# Side-chain swaps in a minibinder against a *Flavonifractor plautii* metallo-beta-lactamase domain protein

A binder for this site had to cover exposed aromatic and aliphatic side chains while accommodating the charges and loop backbone around them. The target was a metallo-beta-lactamase domain-containing protein from *Flavonifractor plautii*, and the binder was a helical miniprotein of 65 residues. All structures and binding effects described here were computed, and none was measured.

Target sequence: MLEAGGRRLTCLPAPGHTPGQLCFWDESDGILFTGDHVLFDISPNITPWNGMEDALGCYLDSLRTVRGLPARLALPGHRRPGALAPRVDALLEHHARRLDELTAILRARPGSTAYEAAAHMTWNIRSRSWDDFPLAQKWFAVGECIAHLDHLRRQGRLQREQQDGVWHAWAL

Starting binder sequence: MTKEEMKKLIKDLLKDFADDPEFSELLRFMLSQVDDGIPEEKAQHYKPILKKLAKKMEERRKKKR

Predicted starting complex, target first:
């Protein structure tokens, strides 16, 4: 338990976005301080981390853990607040759709690398081909794709083979 | 390209693009991921991006000469 600003806060681990991500629960006021774990306008970036073999899986589990809280309000570290349970449900559905999208890509293009698969995934960058993506956007897209591939593998939905030092993936 | 080679490239990029604060911030993030944030086999997925960055650095070095 933590005290800050006259409030008693329960520290809740919420690994996923980072290995050390925390939420803080104010039971008295029914407020969950979500940091970067739950954001209402965007989904937080999920990338691979050393020591976290399934970053997306950790994130999804952390979403489910906080979903059960009787929160009247979720306050992110930045951007607007909102209702916790509906936003968690939307984020869970978002990633389920992304995993299905990636599975379909791998079936159409067996043996894709994360870079190749990321080129075919849907991104929130209008009117640009993959070749014209800014390099920063490609870096974050590849990282997100790796995290989704890792989760598919954890679920038993993907096999992989290393060729010339890089993993290639097949949907099972 | 090994993680050590990737780290060296990103460090060289930081030196050559020190006058670009936004790009330097991105390069520091990339370095932190390659250095301590991800395993070797996952870092390899970023190789095509790093090859394009190396090309940009060489082009910039030519203009400075």
């Amino acid at each position: 338990m933590l005290e800050a600003g006259g409030r008693r806060l329960t520290c809740l681990p919420a690994p996923g976005h980072t290995p050390g991500q925390l939420c803080f629960w104010d039971e008295s006021d029914g407020i969950l301080f979500t940091g970067d774990h739950v954001l209402f306008d965007i989904s937080p970036n999920i990338t691979p981390w050393n020591g976290m073999e399934d970053a997306l899986g950790c994130y999804l589990d952390s979403l489910r853990t906080v979903r059960g809280l009787p929160a009247r309000l979720a306050l992110p570290g930045h951007r607007r607040p909102g209702a916790l349970a509906p936003r968690v449900d939307a984020l869970l559905e978002h990633h389920a759709r992304r995993l299905d999208e990636l599975t379909a890509i791998l079936r159409a293009r067996p043996g894709s690398t994360a870079y190749e698969a990321a080129a075919h995934m849907t991104w929130n960058i209008r009117s640009r081909s993959w070749d014209d993506f800014p390099l920063a956007q490609k870096w974050f897209a590849v990282g997100e794709c790796i995290a989704h591939l890792d989760h598919l593998r954890r679920q038993g939905r993907l096999q992989r083979e290393q060729q010339d030092g890089v993993w290639h993936a097949w949907a099972l | 390209m090994t993680k050590e080679e990737m780290k060296k490239l990103i460090k060289d990029l930081l030196k050559d693009f020190a006058d670009d604060p936004e790009f330097s911030e991105l390069l520091r993030f990339m370095l932190s991921q390659v250095d301590d944030g991800i395993p070797e086999e996952k870092a390899q997925h970023y190789k095509p991006i790093l090859k394009k960055l190396a090309k940009k650095m060489e082009e910039r070095r030519k203009k400075k000469r």

In the starting model, the binder's second helix lay against target Ala136, Trp139 and Phe140, and the following turn met target loop residues Pro48 and Asn50. The third helix reached from target Trp167 and Asp150 across to Tyr115 and Leu135. Each step introduced swaps into the best design so far and was judged against it.

## Step 1: p.Tyr46Asn and p.Leu53Met

The swaps p.Tyr46Asn and p.Leu53Met were predicted to be highly unfavorable for binding. Binder Tyr46 had covered target Trp139, Val142, Gly143 and Ile146, while binder Leu53 had met target Leu135. The variant could not be placed reliably. A small, polar asparagine was probably a poor substitute for the ring on this nonpolar patch, although its effect was not isolated.

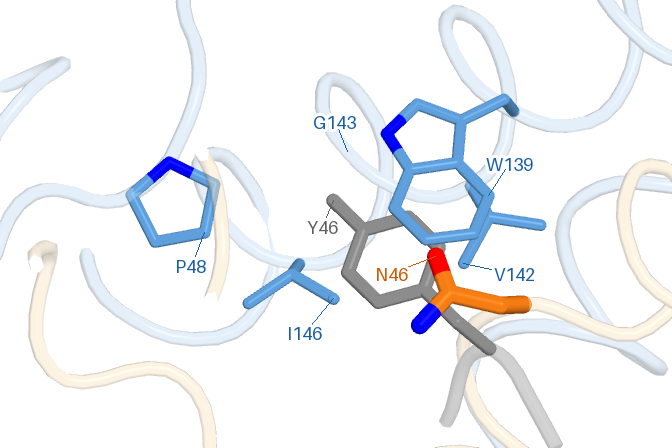
The p.Tyr46Asn variant laid onto the earlier pose, with the old side chain gray, the new one orange, and target residues including Trp139, Val142 and Ile146 blue. Here and below, any dashes link polar atoms that lie close in one sampled model; a bond that most other predictions lack is treated as absent in the text.

## Step 2: p.Asp36Asn and p.Ile38Pro

Together, p.Asp36Asn and p.Ile38Pro probably left the binder holding the target far less tightly. Binder Asn36 reached target Trp49, but proline only grazed target Pro48, against which Ile38 had rested. Binder Phe29 also left target Trp139. Proline's constrained backbone may have distorted the turn.

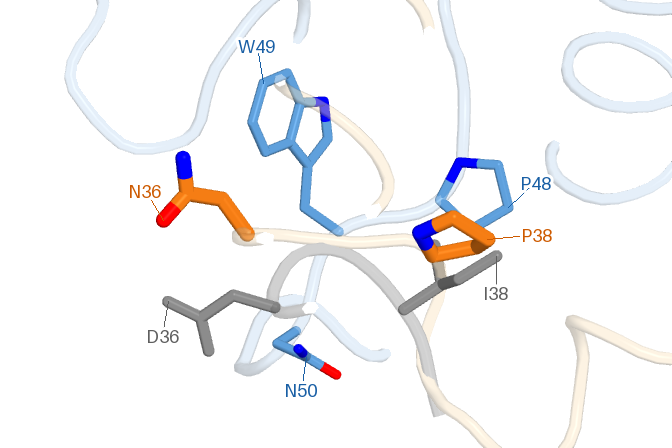
The swaps p.Ile38Pro and p.Asp36Asn beside target Pro48, Trp49 and Asn50.

## Step 3: p.Lys42Met and p.Ile49Val

The computed outcome of p.Lys42Met and p.Ile49Val was a less stable complex. Binder Met42 stayed near target Ile146 and Asp150 and reached target Pro48, but could not form lysine's salt bridge to Asp150. The shorter binder Val49 kept target Tyr115, Lys138 and Trp139 but lost Leu135. Either loss could have mattered.

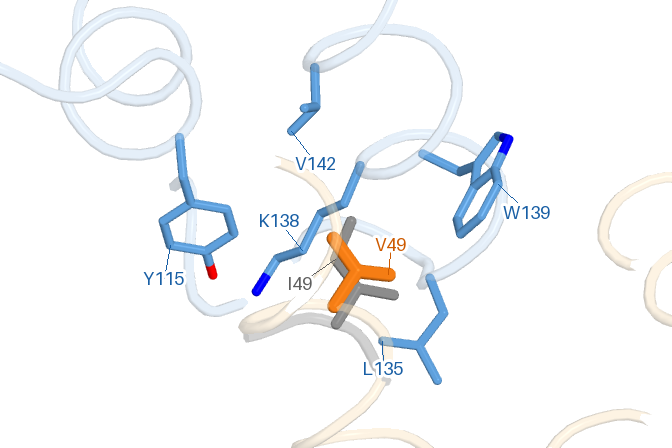
The swap p.Ile49Val among target Tyr115, Leu135, Lys138 and Trp139.

## Step 4: p.Gln44Ser and p.Leu50Met

Introducing p.Gln44Ser and p.Leu50Met was likely beneficial for binding the target. Binder Gln44 had leaned against target Gly165 and Val166, whereas serine hydrogen-bonded to the Gly165 backbone, a plausible advantage of a short polar side chain. Binder Met50 touched target Trp139 more lightly than leucine had, but binder Met6 now reached that ring as Phe29 left it. The contributions could not be separated, and both swaps were carried forward.

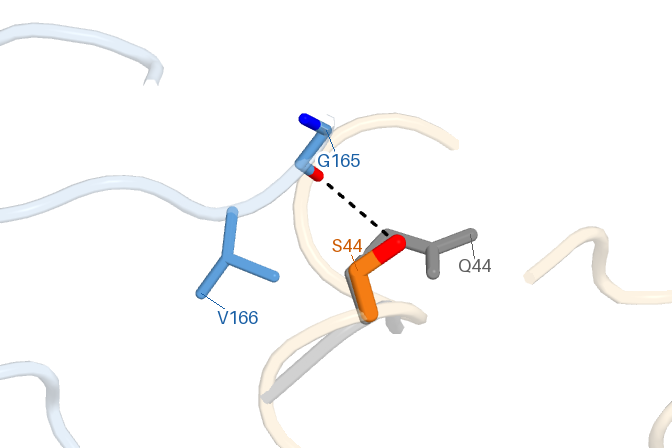
The swap p.Gln44Ser beside target Gly165 and Val166.

## Step 5: p.Gly37Ala and p.Ile49Leu

Predicted affinity after p.Gly37Ala and p.Ile49Leu was reduced. Binder Ala37 added contact with target Trp49 and kept the backbone hydrogen bond to target Asn50, while binder Leu49 retained isoleucine's partners. Elsewhere, binder Lys42 left target Ile146 and binder Lys52 left target Leu135. Leucine's different branching may have shifted the helix.

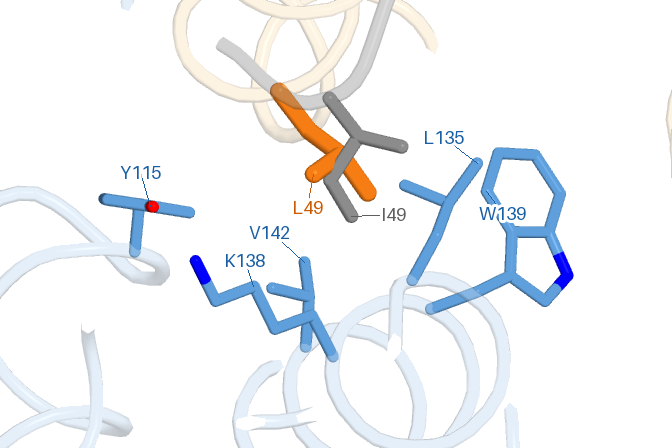
The swap p.Ile49Leu among target Tyr115, Lys138 and Trp139.

## Step 6: p.Tyr46Leu and p.Lys52Arg

The pair p.Tyr46Leu and p.Lys52Arg was predicted to be strongly unfavorable for binding. No dependable arrangement of the complex emerged. Arginine preserved the positive charge that binder Lys52 had held near target Lys138, while leucine removed the ring lying against target Trp139, Val142 and Ile146. Taken with step 1, this suggested that binder position 46 needed aromatic breadth as well as hydrophobicity.

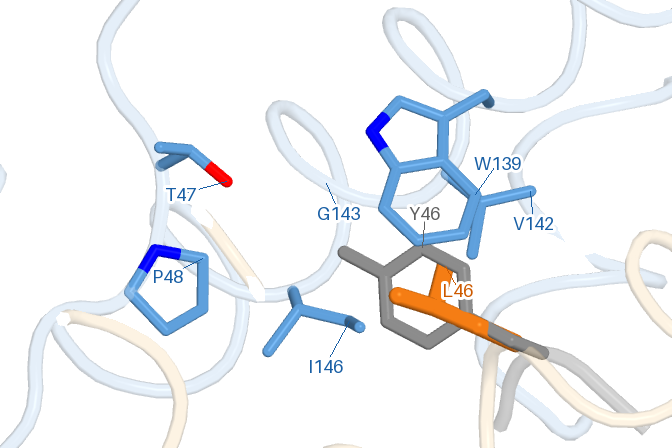
The swap p.Tyr46Leu near target Trp139, Val142 and Ile146.

## Step 7: p.Ile49Pro and p.Lys63Ala

With p.Ile49Pro and p.Lys63Ala, the binder probably bound much less tightly. Its position on the target became uncertain. Binder Lys63 had made no lasting contact, so proline was the likelier cause: it lacks the amide hydrogen that a helix needs, and it replaced a side chain engaging target Tyr115, Lys138 and Trp139.

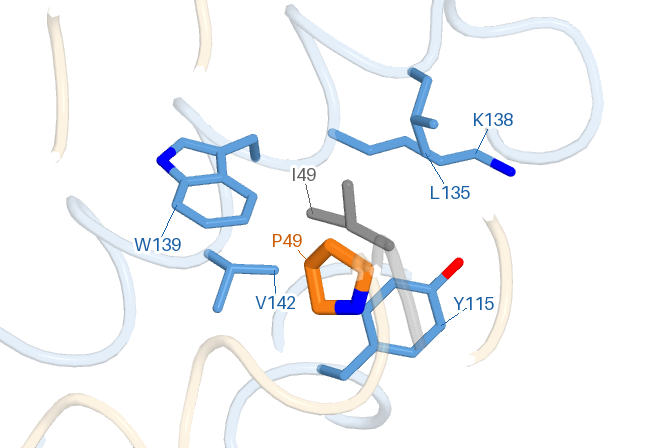
The swap p.Ile49Pro near target Tyr115, Lys138 and Trp139.

## Step 8: p.Phe23Val and p.Ile38Arg

The modelled outcome of p.Phe23Val and p.Ile38Arg was a severely destabilized complex. Binder Ile38 had by now settled against target Trp139, and a long, charged arginine may not have fitted there. Binder Phe23 had no persistent target contact but might have supported the fold. Without a trustworthy pose, neither explanation could be checked.

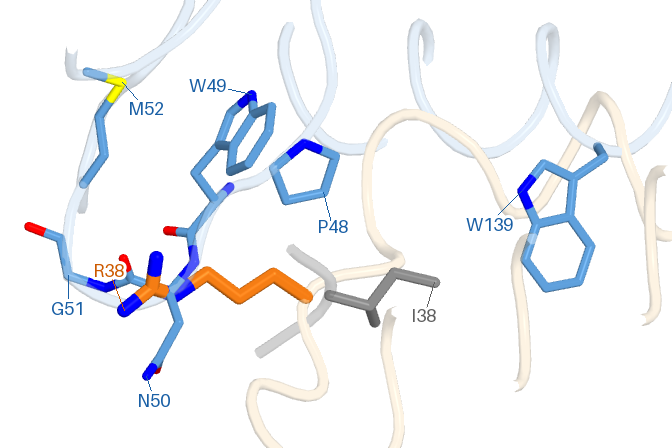
The p.Ile38Arg variant laid onto the earlier pose, near target Pro48, Trp49, Asn50 and Trp139.

## Step 9: p.Gly37Ile and p.His45Asp

Relative to the best design so far, p.Gly37Ile and p.His45Asp were likely beneficial for binding. Binder Ile37 laid a hydrophobic side chain against target Trp49 and preserved the backbone hydrogen bond to target Asn50. Binder Asp45 kept histidine's contacts with target Ala114 and Ile146 but lost Trp167, and binder Gln33 lost its hydrogen bond to target Trp139. Covering Trp49 may have helped, although alanine had also reached it in step 5 without a net gain. Both swaps were carried forward.

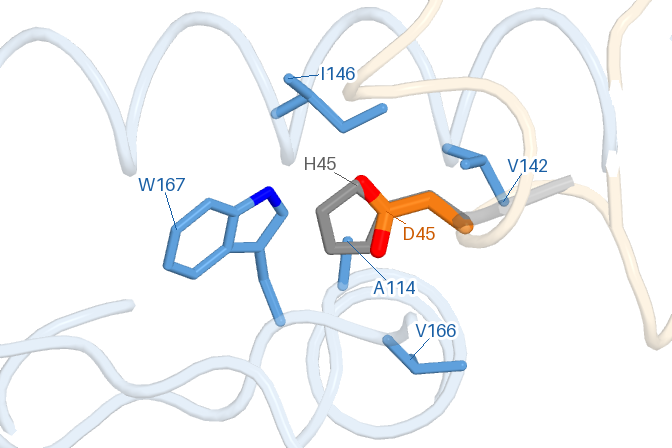
The swap p.His45Asp near target Ala114, Ile146 and Trp167.

## Step 10: p.Met50Leu and p.Leu53Ile

After p.Met50Leu and p.Leu53Ile, computed affinity was reduced. Binder Ile53 still met target Leu135, but binder Leu50 made no lasting contact, and binder Met6 withdrew from target Trp139. Methionine at position 50 may therefore have acted indirectly, by arranging its neighbors.

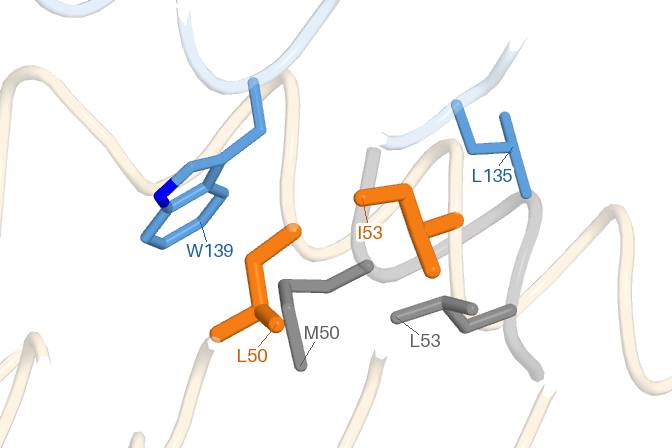
The swaps p.Leu53Ile and p.Met50Leu beside target Leu135 and Trp139.

## Step 11: p.Ile49Val and p.Lys52His

Combining p.Ile49Val with p.Lys52His was predicted to be very unfavorable for binding. Binder His52 kept target Leu135 and removed the like-charge pairing with target Lys138. However, binder Val49 no longer reached target Trp139, and a salt bridge between binder Glu41 and target Arg160 disappeared. As in step 3, valine appeared too short.

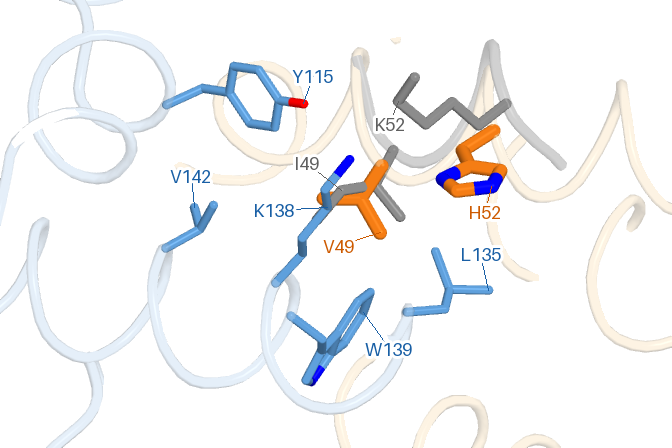
The swaps p.Ile49Val and p.Lys52His near target Tyr115, Leu135, Lys138 and Trp139.

## Step 12: p.Phe29Met and p.Lys42Met

The swaps p.Phe29Met and p.Lys42Met probably left the binder holding the target about as tightly. Binder Met29 maintained contact with target Phe140, and binder Met42 with target Ile146. Losing the salt bridge to target Asp150 may have been offset by relief from nearby target Arg160, or by binder Gln33 regaining its hydrogen bond to target Trp139. Neither swap was retained.

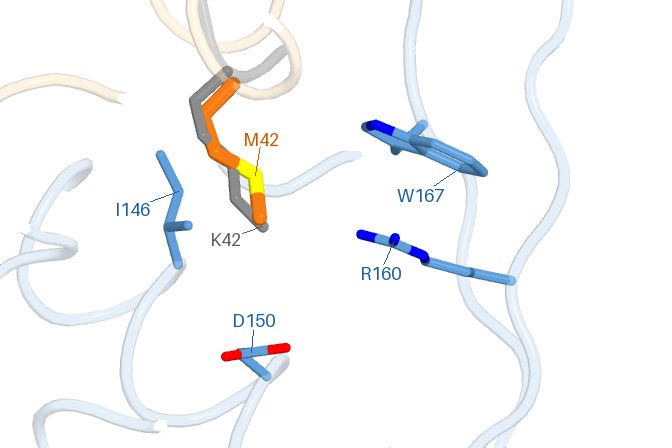
The swap p.Lys42Met near target Ile146, Asp150 and Arg160.

## Step 13: p.Leu26Met and p.Lys52Met

The predicted outcome of p.Leu26Met and p.Lys52Met was an essentially unchanged stability. Binder Met26 added target Leu135 to its contact with Ala136. Binder Met52 kept target Leu135, gained Tyr115 and placed no charge beside Lys138. These apparent gains brought no clear advantage, and the swaps were not kept.

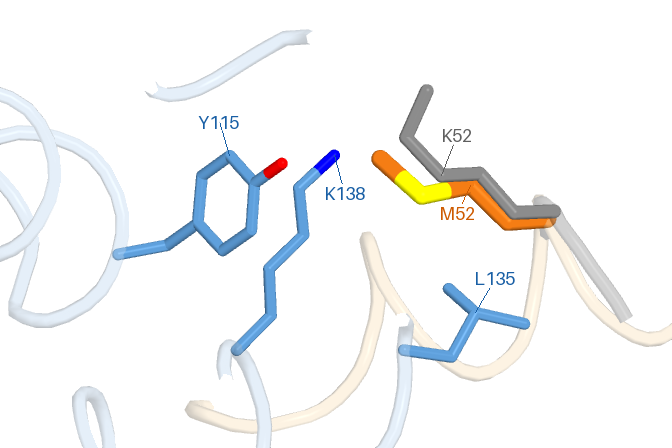
The swap p.Lys52Met near target Tyr115, Leu135 and Lys138.

## Step 14: p.Ile38Val and p.Met50Leu

Together, p.Ile38Val and p.Met50Leu were likely very detrimental to binding. Binder Val38 still met target Trp139, and binder Leu50 brushed it as methionine had. Around them, binder Val34 lost that ring, and the backbone hydrogen bond to target Asn50 passed from binder Ile37 to Asp35 and Asp36, suggesting that the turn had slipped.

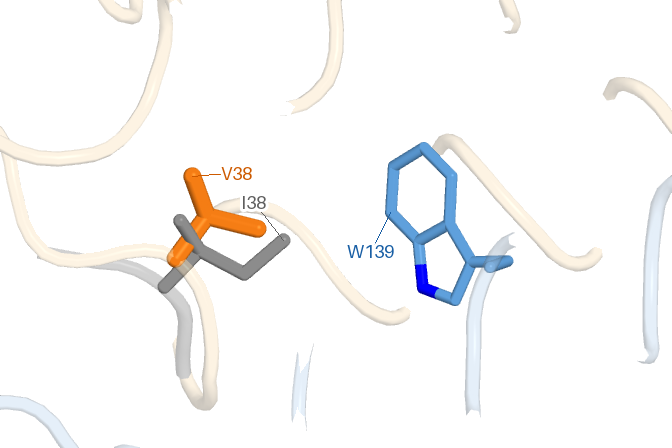
The swap p.Ile38Val beside target Trp139.

## Step 15: p.Ile38Val and p.Lys47Gln

Modelled affinity after p.Ile38Val and p.Lys47Gln was sharply reduced. Neither residue at binder position 47 engaged the target steadily. Binder Val38 kept target Trp139, while binder Pro39 lost target Trp49. These changes hardly explained so large a drop, but valine, shared with step 14, was the likelier cause.

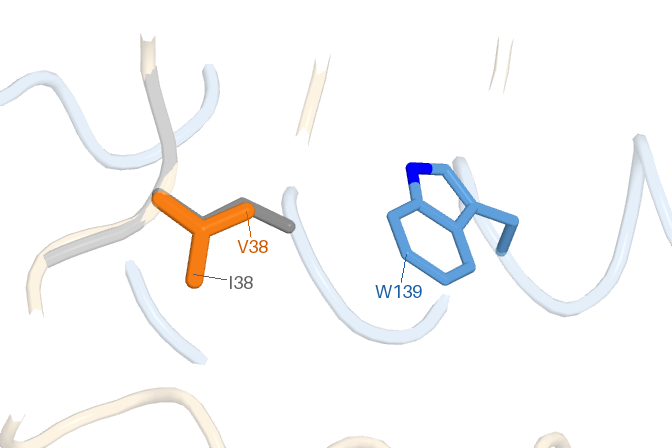
The swap p.Ile38Val with target Trp139.

## Step 16: p.Lys42Arg and p.Leu53Phe

The pair p.Lys42Arg and p.Leu53Phe was predicted to be unfavorable for binding. Binder Arg42 kept lysine's interactions, including the like-charge approach to target Arg160, and added target Trp167. Binder Phe53 still met target Leu135, but binder Met30 and Lys56 lost it, perhaps crowded out by the ring.

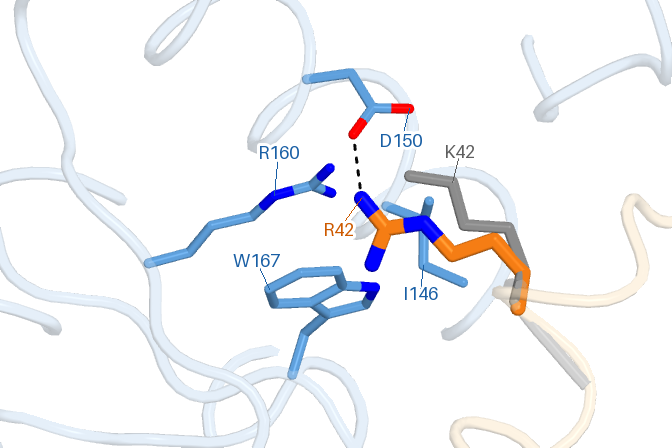
The swap p.Lys42Arg near target Ile146, Asp150, Arg160 and Trp167.

## Step 17: p.Ile37Leu and p.Met50Ile

With p.Ile37Leu and p.Met50Ile, the binder probably held the target far less tightly. Binder Leu37 preserved the interactions with target Trp49 and Asn50. Binder Ile50 pressed more firmly on target Trp139, which gained binder Phe29 but lost Met6. The contacts did not account for the size of the decline, although it fitted the other losses seen when Met50 was replaced.

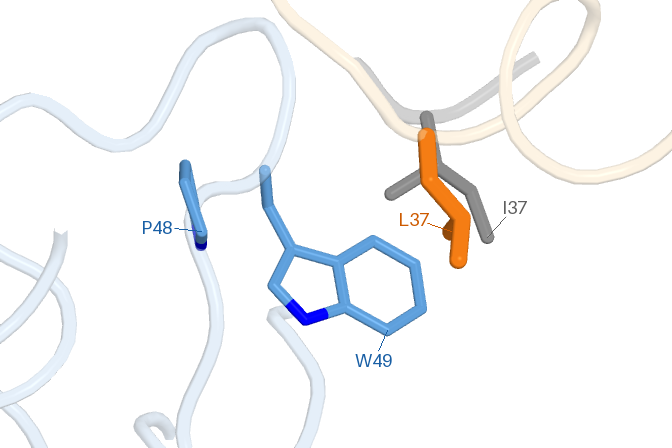
The swap p.Ile37Leu beside target Pro48 and Trp49.

## Step 18: p.Pro39Ser and p.Lys56Met

The computed outcome of p.Pro39Ser and p.Lys56Met was a destabilized complex. Binder Pro39 had nestled against target Pro48, Trp49 and Asn50, whereas serine kept only Asn50. Binder Met56 merely skimmed target Leu135, which lysine had contacted. Proline's rigid, nonpolar ring probably suited the target loop better.

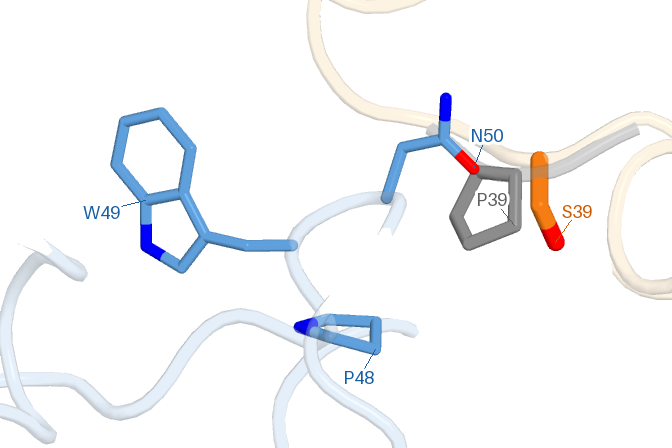
The swap p.Pro39Ser beside target Pro48, Trp49 and Asn50.

## What the target wanted from a binder

The best design overall arose in step 9 and carried p.Gly37Ile, p.Gln44Ser, p.His45Asp and p.Leu50Met. It was predicted to bind far better than the starting design, with a confidently modelled interface.

Final binder sequence: MTKEEMKKLIKDLLKDFADDPEFSELLRFMLSQVDDIIPEEKASDYKPIMKKLAKKMEERRKKKR

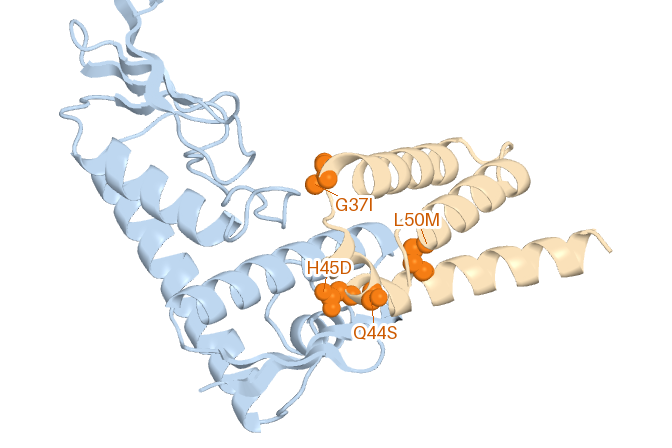
The final complex, with the target pale blue, the binder pale orange, and side chains that differ from the start as orange spheres.

The predictions favored a closely fitted nonpolar surface around target Trp139, built on an aromatic ring at binder position 46 and isoleucine at 38 and 49. They also favored methionine at binder position 50, leucine at 53 against target Leu135, and Ile37 and Pro39 against the target loop, with a backbone hydrogen bond to Asn50. Toward the target's strands, the preferred design had a short hydrogen-bonding serine at 44 and aspartate at 45. Binder positions 26, 29, 42 and 52 appeared tolerant of methionine.

The predictions argued against removing the ring at binder position 46, against shortening or placing proline at 38 or 49, and against arginine at 38 or branched replacements for Met50. Because swaps always came in pairs, these preferences remained inferences, best supported where different combinations pointed the same way.